# Mutations in a nanobody directed at an Enterococcus faecalis protein

The target was the 5-bromo-4-chloroindolyl phosphate hydrolysis family protein of Enterococcus faecalis.

Target sequence: LRRYKKIVKKTYIISYNELTNKSRNLKKIEQVELGVASAKGIFKHLVKYPEAITHFSDFLYHKVPEILRASERFLSIKEDKLSTEEITLATNGILSTIRVLSESITDDYEKLVSEASEEISLSKKLVERKNG

Starting nanobody, numbered sequentially rather than by an antibody scheme: QVQLVESGGGLVQAGGSLRLSCAASGSISSFRRMGWYRQAPGKQRELVAVISPGGGIIYADSVEGRSTISSDNAKNTVYLQLSSLKPEDTAVYYCNAKRLLDPRYRGSGNYWGQGTQVTVSS

Folding the sequences together gives this model.
């Protein structure tokens, strides 16, 4: 069951990467916010340290599915052709959402990498500094 | 440990221009992106523009076509040139920087300046 869930989440990350490569707008967001690269990094880290999965529930079940869904919606609207003011406003709103999610995913990855590095180097001192 | 100091704000008439500067206390090449956000009274802080070392740039729709973000690595400074200013551009403008992914122990890797006021009179 756990392996099945991991496989499903890897598929989502693969799809997110594929959709990002279909659009200059989505590639531009990736150049700036690194959401795809960060999502891959989080997944690789969770495979190595599966006990950390419980701390990434929001990433796995909200952020990744939502950025995938937003990316699919953006591409669907752009494929429909013309640019009216209403379509432009809708697509700009979707792009803004994708950028914010991409930024948030990357923030999660940086926190993960920083905490993993801290935990390795500080494990021996943790008791006294954390009070707890 | 990085300080960001904004400058260049002030009072300007509608239609005018301003150049905002954000000086970093360390090398800006150590950031994966830097940018500008703004917050008007009673509103949420919003993106204005961001730039990455790889050359990626994103502008908010509200300023696209009337703003230019750029960087000077030798001076560790990021600039935002605003033109055709409107009263709705009135806000406190904040510089933001996010650190490159670094396995060394550090806090959030997300740095904010204290802000510079831009006021656009009608």
């Amino acid at each position: 069951l756990r392996r099945y869930k991991k496989i499903v989440k890897k598929t989502y990350i693969i799809s997110y990467n594929e959709l990002t490569n279909k659009s200059r707008n989505l590639k531009k967001i990736e150049q700036v916010e690194l959401g795809v690269a960060s999502a891959k990094g989080i997944f690789k880290h969770l495979v190595k340290y599966p006990e950390a999965i419980t701390h990434f529930s929001d990433f796995l079940y909200h952020k990744v599915p939502e950025i995938l869904r937003a990316s699919e919606r953006f591409l669907s609207i752009k494929e429909d052709k013309l640019s009216t003011e209403e379509i432009t406003l809708a697509t700009n709103g979707i792009l803004s959402t994708i950028r914010v999610l991409s930024e948030s995913i990357t923030d999660d990855y940086e926190k993960l990498v920083s905490e993993a590095s801290e935990e390795i180097s500080l494990s021996k001192k943790l008791v006294e500094r954390k009070n707890g | 440990q990085v300080q960001l100091v904004e400058s260049g704000g002030g009072l300007v008439q509608a239609g005018g221009s301003l150049r905002l500067s954000c000086a970093a206390s360390g090398s800006i090449s150590s950031f994966r992106r830097m940018g500008w956000y703004r917050q008007a009274p009673g509103k949420q802080r919003e993106l204005v523009a961001v730039i990455s070392p790889g050359g990626g740039i994103i502008y908010a729709d509200s300023v696209e076509g009337r703003s230019t973000i750029s960087s000077d690595n030798a001076k560790n400074t990021v600039y935002l040139q605003l033109s055709s200013l409107k009263p709705e551009d009135t806000a406190v403008y904040y510089c933001n920087a996010k650190r490159l992914l670094d396995p060394r122990y550090r806090g959030s890797g997300n740095y904010w300046g204290q802000g510079t006021q831009v006021t656009v009179s009608s």

All structures and binding effects were computed from models, not measured.

Trial 1. Pro103Leu replaced a CDR3 proline whose backbone hydrogen-bonded to target Ser117. Versus the starting nanobody, the variant was predicted to be the stronger binder, and it became the parent sequence. The pose shifted: Leu103 packed against target Glu115 and made a backbone hydrogen bond to Ser114. Binder Arg32 gained a hydrogen bond to the backbone of target Glu103, and binder Glu64 formed salt bridges with target Arg24 and Lys28. A freer backbone and longer nonpolar side chain may have allowed this seating.

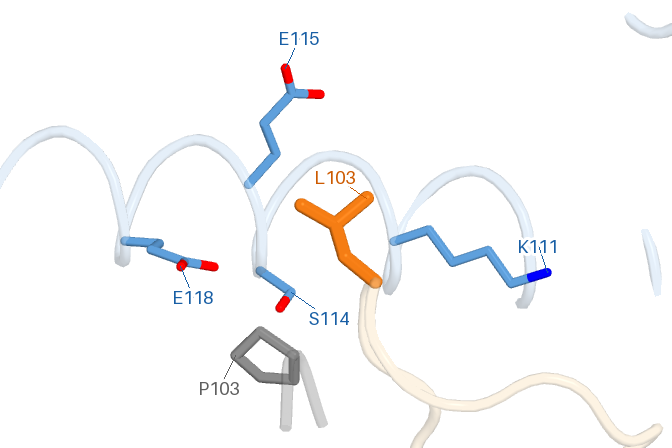
Pro103Leu, with the old side chain in gray, the new one in orange, and target Lys111, Ser114, Glu115 and Glu118 in blue. Throughout, dashed lines are the polar contacts of just the one model drawn; the text follows the consensus of the predictions, so the two can differ.

Trial 2. Arg104Lys altered a CDR3 residue that formed a salt bridge with target Glu118. The variant was expected to keep about the affinity of the parent sequence, which was retained. Lys104 made no persistent contact, and binder Glu64 lost its bridge to target Arg24, suggesting that neither ion pair contributed much.

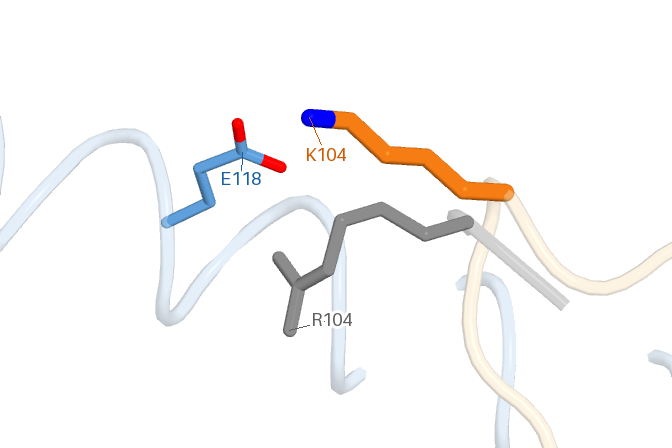
Arg104Lys beside target Glu118.

Trial 3. Lys98Arg exchanged a CDR3 lysine that lay against target Glu103 and formed salt bridges with it and Asp107. In the prediction, the nanobody ended up binding far worse, and the mutation was dropped. Arg98 kept both bridges, but the pose moved and binder Arg32 lost its bonds to target Asp107 and the Glu103 backbone. The bulkier guanidinium group probably disturbed Arg32, which shared these acidic partners.

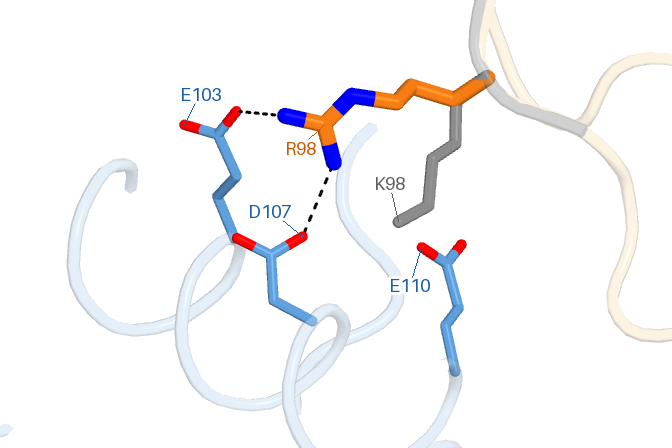
Lys98Arg with target Glu103, Asp107 and Glu110.

Trial 4. Arg32Ser replaced the CDR1 arginine that paired with target Glu33, Asp107 and Glu110, bonded to the Glu103 backbone and rested against Thr106. Versus the parent sequence, the variant was predicted to be much the weaker binder and was discarded. It could not be placed reliably on the target. A short, neutral serine presumably could neither span nor neutralize this acidic cluster.

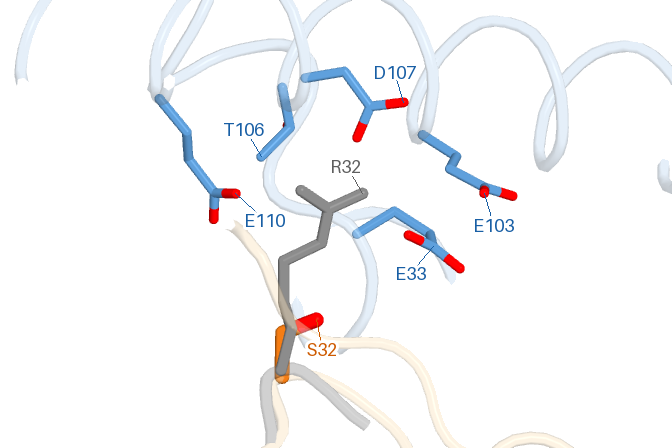
Arg32Ser laid onto the earlier pose, with target Glu33, Glu103, Thr106, Asp107 and Glu110.

Trial 5. Leu101Pro changed a CDR3 leucine that contacted target Asp107 and Lys111 and hydrogen-bonded through its backbone to Glu110. The variant was expected to lose affinity and was not kept. In a shifted pose, Pro101 lay against target Tyr109, Glu110 and Val113 without that bond, and binder Arg32 lost its bridge to target Glu110. Proline's rigid ring and missing amide hydrogen were plausible causes.

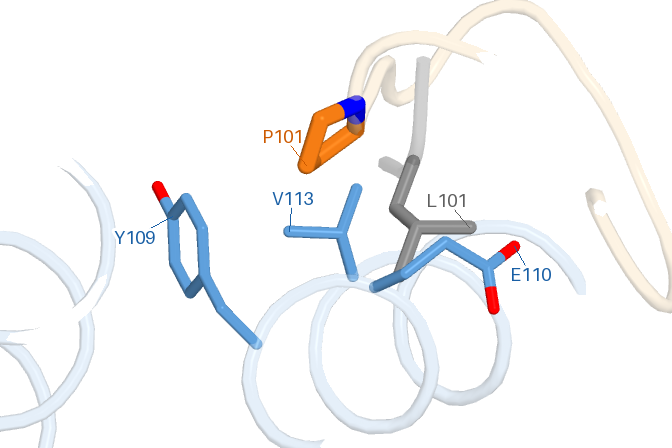
Leu101Pro with target Tyr109, Glu110 and Val113.

Trial 6. Ser52Tyr enlarged a CDR2 residue that only grazed target Gln31 and Val32. The modelled nanobody ended up binding far worse, so serine stayed. Tyr52 hydrogen-bonded to the backbone of target Val32, but binder Arg32 lost contacts with target Glu103 and Thr106, and binder Arg33 no longer packed against target Glu33. Accommodating the ring apparently cost more at CDR1 than the new bond returned.

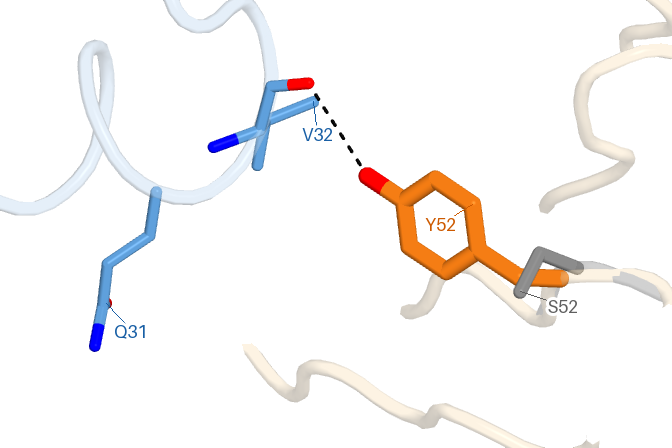
Ser52Tyr beside target Gln31 and Val32.

Trial 7. Leu101Val/Leu103Val/Tyr105Phe altered CDR3, where Leu101 touched target Asp107, Glu110 and Lys111, Leu103 touched target Ser114 and Glu115, and Tyr105 had no stable partner. Versus the parent sequence, the variant was computed to be the weaker binder and was set aside. Val101 met target Glu110 and Val103 met target Ser117, neither with a backbone hydrogen bond, while Phe105 remained unengaged. The shorter, β-branched valines may have fitted the target helix less well, although no mutation was isolated.

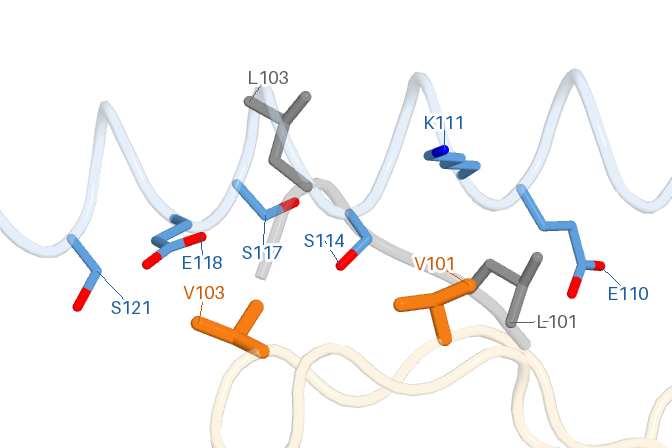
Leu101Val/Leu103Val with target Glu110, Lys111, Ser114, Ser117, Glu118 and Ser121.

Trial 8. Arg33Ser/Tyr105Phe/Asn110Leu spanned CDR1 and CDR3. Binder Arg33 had lain against target Val32 and formed salt bridges with Glu33 and Glu103, binder Asn110 had hydrogen-bonded to target Glu103, and Tyr105 had been free. The variant was expected to lose a great deal of affinity and was rejected. None of the new residues held a lasting contact. Removing polar partners of the target's acids was the likely cause, but each mutation's share was unresolved.

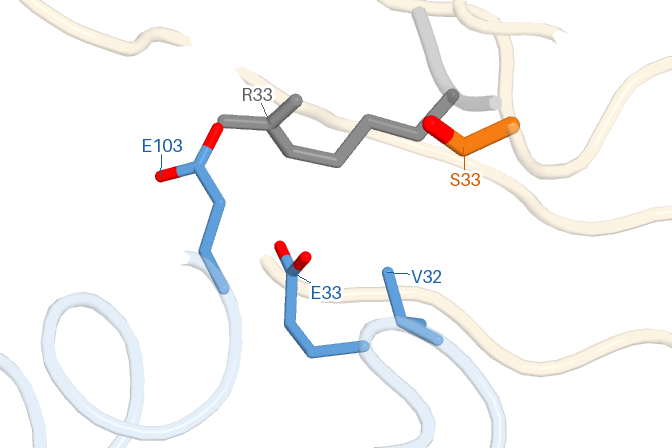
Arg33Ser with target Val32, Glu33 and Glu103.

Trial 9. Arg32Lys/Leu101Val/Ser108Gly changed the arginine in the acidic cluster, the leucine against target Asp107 and Lys111, and a CDR3 serine that brushed target Asp107. As modelled, the nanobody ended up binding far worse, and the parent sequence stood. The pose shifted, and Lys32 bridged only to target Glu33. Val101 kept the backbone bond to target Glu110, which Gly108 scarcely reached. Lysine seemed unable to reproduce arginine's network despite its equal charge, though the other mutations may have contributed.

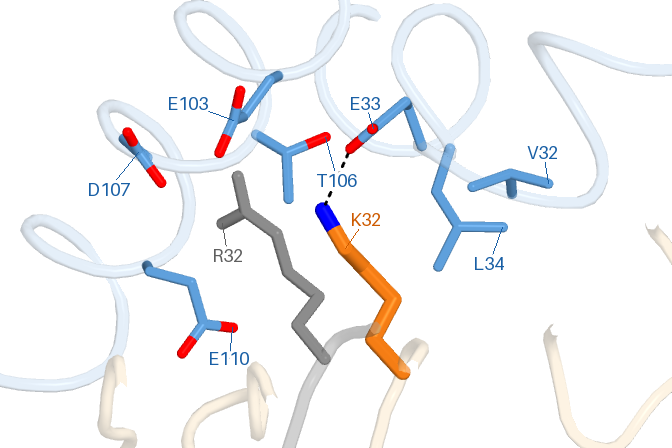
Arg32Lys among target residues including Glu33, Leu34, Glu103, Asp107 and Glu110.

Trial 10. Leu103Gln placed a polar residue where the CDR3 leucine met target Ser114 and Glu115. Versus the parent sequence, the variant was predicted to be a far weaker binder, and leucine was retained. The pose moved, with Gln103 bonding through its backbone to target Ser117, as proline had. The bonds that binder Arg32 and Glu64 gained in trial 1 disappeared. This suggested that leucine's side chain, beyond the mere removal of proline, supported the parent's pose.

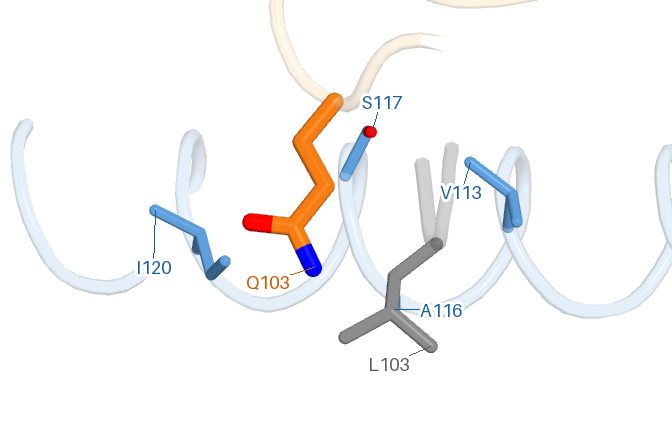
Leu103Gln with target Val113, Ala116, Ser117 and Ile120.

Trial 11. Arg32Tyr/Ser52Leu/Leu101Gln changed a residue in each CDR, facing respectively the target's acidic cluster, its Gln31 and Val32, and its Asp107, Glu110 and Lys111. The variant was expected to lose affinity heavily and was discarded. No dependable binding pose emerged. Given trial 4, losing binder Arg32 could have sufficed, but the effects were not separable.

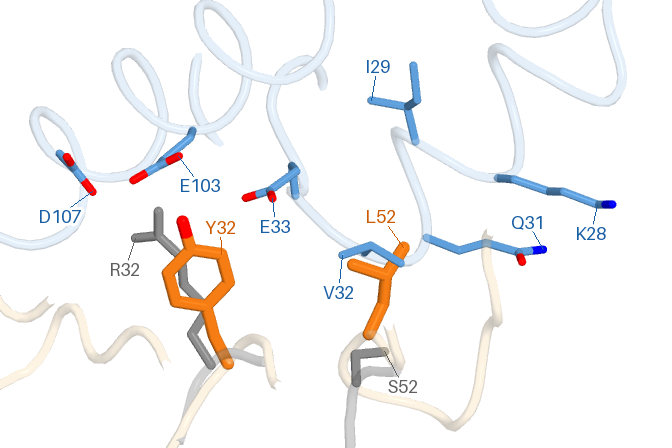
Arg32Tyr/Ser52Leu laid onto the earlier pose, near target residues including Gln31, Val32, Glu33, Glu103 and Asp107.

Trial 12. Ile58Asp introduced a charge where a CDR2 isoleucine packed against target Lys28, Ile29 and Val32. The nanobody ended up binding better in the prediction, and this variant became the parent sequence. Asp58 still contacted target Lys28 and Ile29 and added a salt bridge to Arg99, while binder Asp61 gained a hydrogen bond to target Asn25. With basic residues flanking this site, a carboxylate probably suited it better than a hydrocarbon.

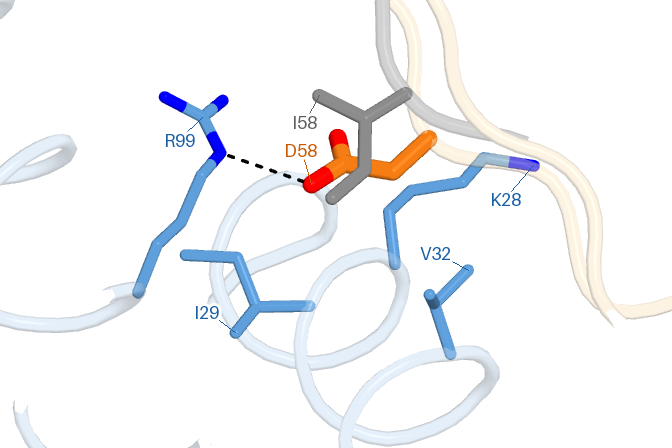
Ile58Asp with target Lys28, Ile29, Val32 and Arg99.

Trial 13. Val50Tyr enlarged a CDR2 residue resting on target Val32. The variant was expected to roughly keep the affinity of the parent sequence and was not adopted. Tyr50 rested on the same residue and found no new partner, so the ring appeared to be tolerated without benefit.

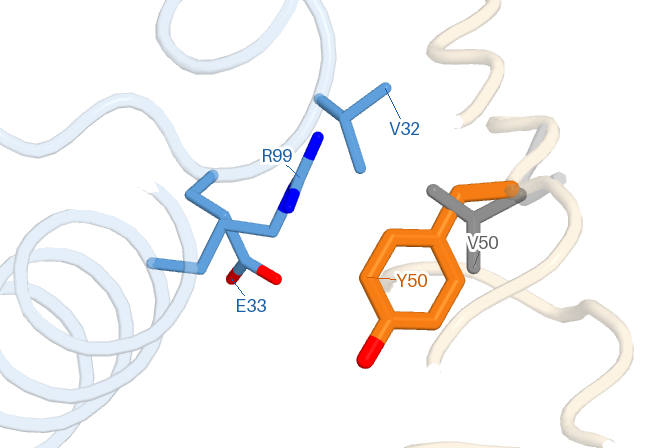
Val50Tyr with target Val32, Glu33 and Arg99.

Trial 14. Gly56Ser/Tyr59Gln/Asp102Thr changed peripheral residues. In CDR2, Gly56 skimmed target Gln31 and Val32 and Tyr59 had no regular contact, while Asp102 in CDR3 lightly touched target Lys111 and Ser114. Versus the parent sequence, the variant was predicted to be the stronger binder and replaced it. Ser56 packed against target Gln31 and Thr102 against target Ser114, whereas Gln59 only brushed target Lys28 and Arg99. Binder Asp58 also reached target Val32. Closer packing at the edges may explain the gain, which could not be assigned to one mutation.

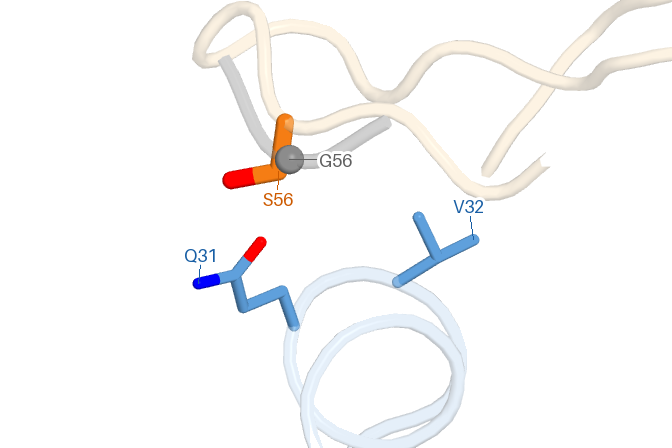
Gly56Ser beside target Gln31 and Val32.

Trial 15. Ser56Gly/Asp58Ile/Gln59Tyr restored the starting CDR2, replacing the serine on target Gln31, the aspartate paired with target Arg99 and the marginally engaged glutamine. The variant was expected to lose affinity and was not carried forward. Ile58 lay against target Lys28, Ile29 and Val32 without the salt bridge, Gly56 and Tyr59 made little or no contact, and binder Asp61 lost its bond to target Asn25. This was consistent with the value of Asp58 in trial 12, although the reversions were tested together.

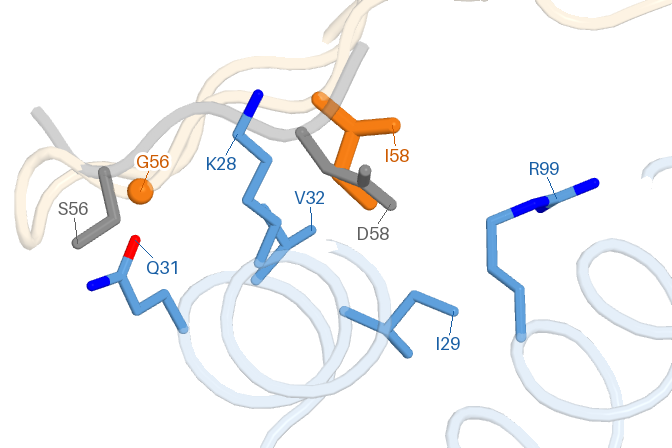
Ser56Gly/Asp58Ile with target Lys28, Ile29, Gln31, Val32 and Arg99.

The best design came from trial 14 and carried Gly56Ser/Ile58Asp/Tyr59Gln/Asp102Thr/Pro103Leu. It was predicted to bind far better than the starting nanobody, with a confidently modelled interface.

Final sequence: QVQLVESGGGLVQAGGSLRLSCAASGSISSFRRMGWYRQAPGKQRELVAVISPGGSIDQADSVEGRSTISSDNAKNTVYLQLSSLKPEDTAVYYCNAKRLLTLRYRGSGNYWGQGTQVTVSS

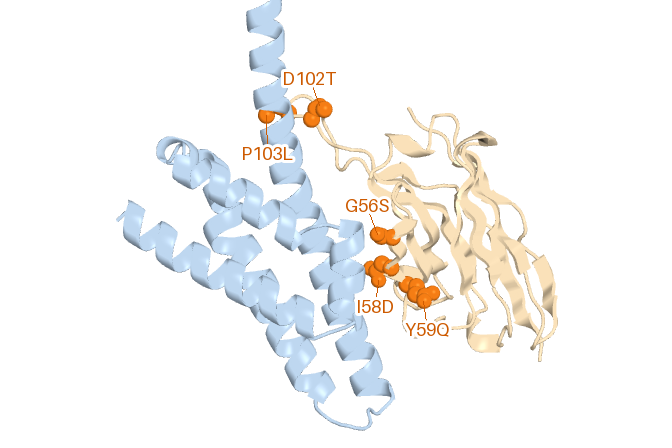
The final complex, with the target in pale blue, the binder in pale orange and the side chains that differ from the start as orange spheres.

Overall, the predictions favored a binder that met the target's acidic cluster (Glu33, Glu103, Asp107 and Glu110) with arginine at position 32 and lysine at 98, probably supported by binder Arg33 and Asn110. They favored an acid at binder position 58, opposite target Arg99, and leucines at 101 and 103, which packed along the target helix and bonded to it through their backbones. Binder Ser56, Gln59 and Thr102 were favored as a group, while positions 50 and 104 tolerated the substitutions tried. The changes to avoid were replacement of Arg32, arginine at 98, a bulky ring at 52, proline at 101, and proline or glutamine at 103. Conserving a charge or adding a hydrogen bond did not protect predicted affinity when the polar network around binder Arg32 was disturbed.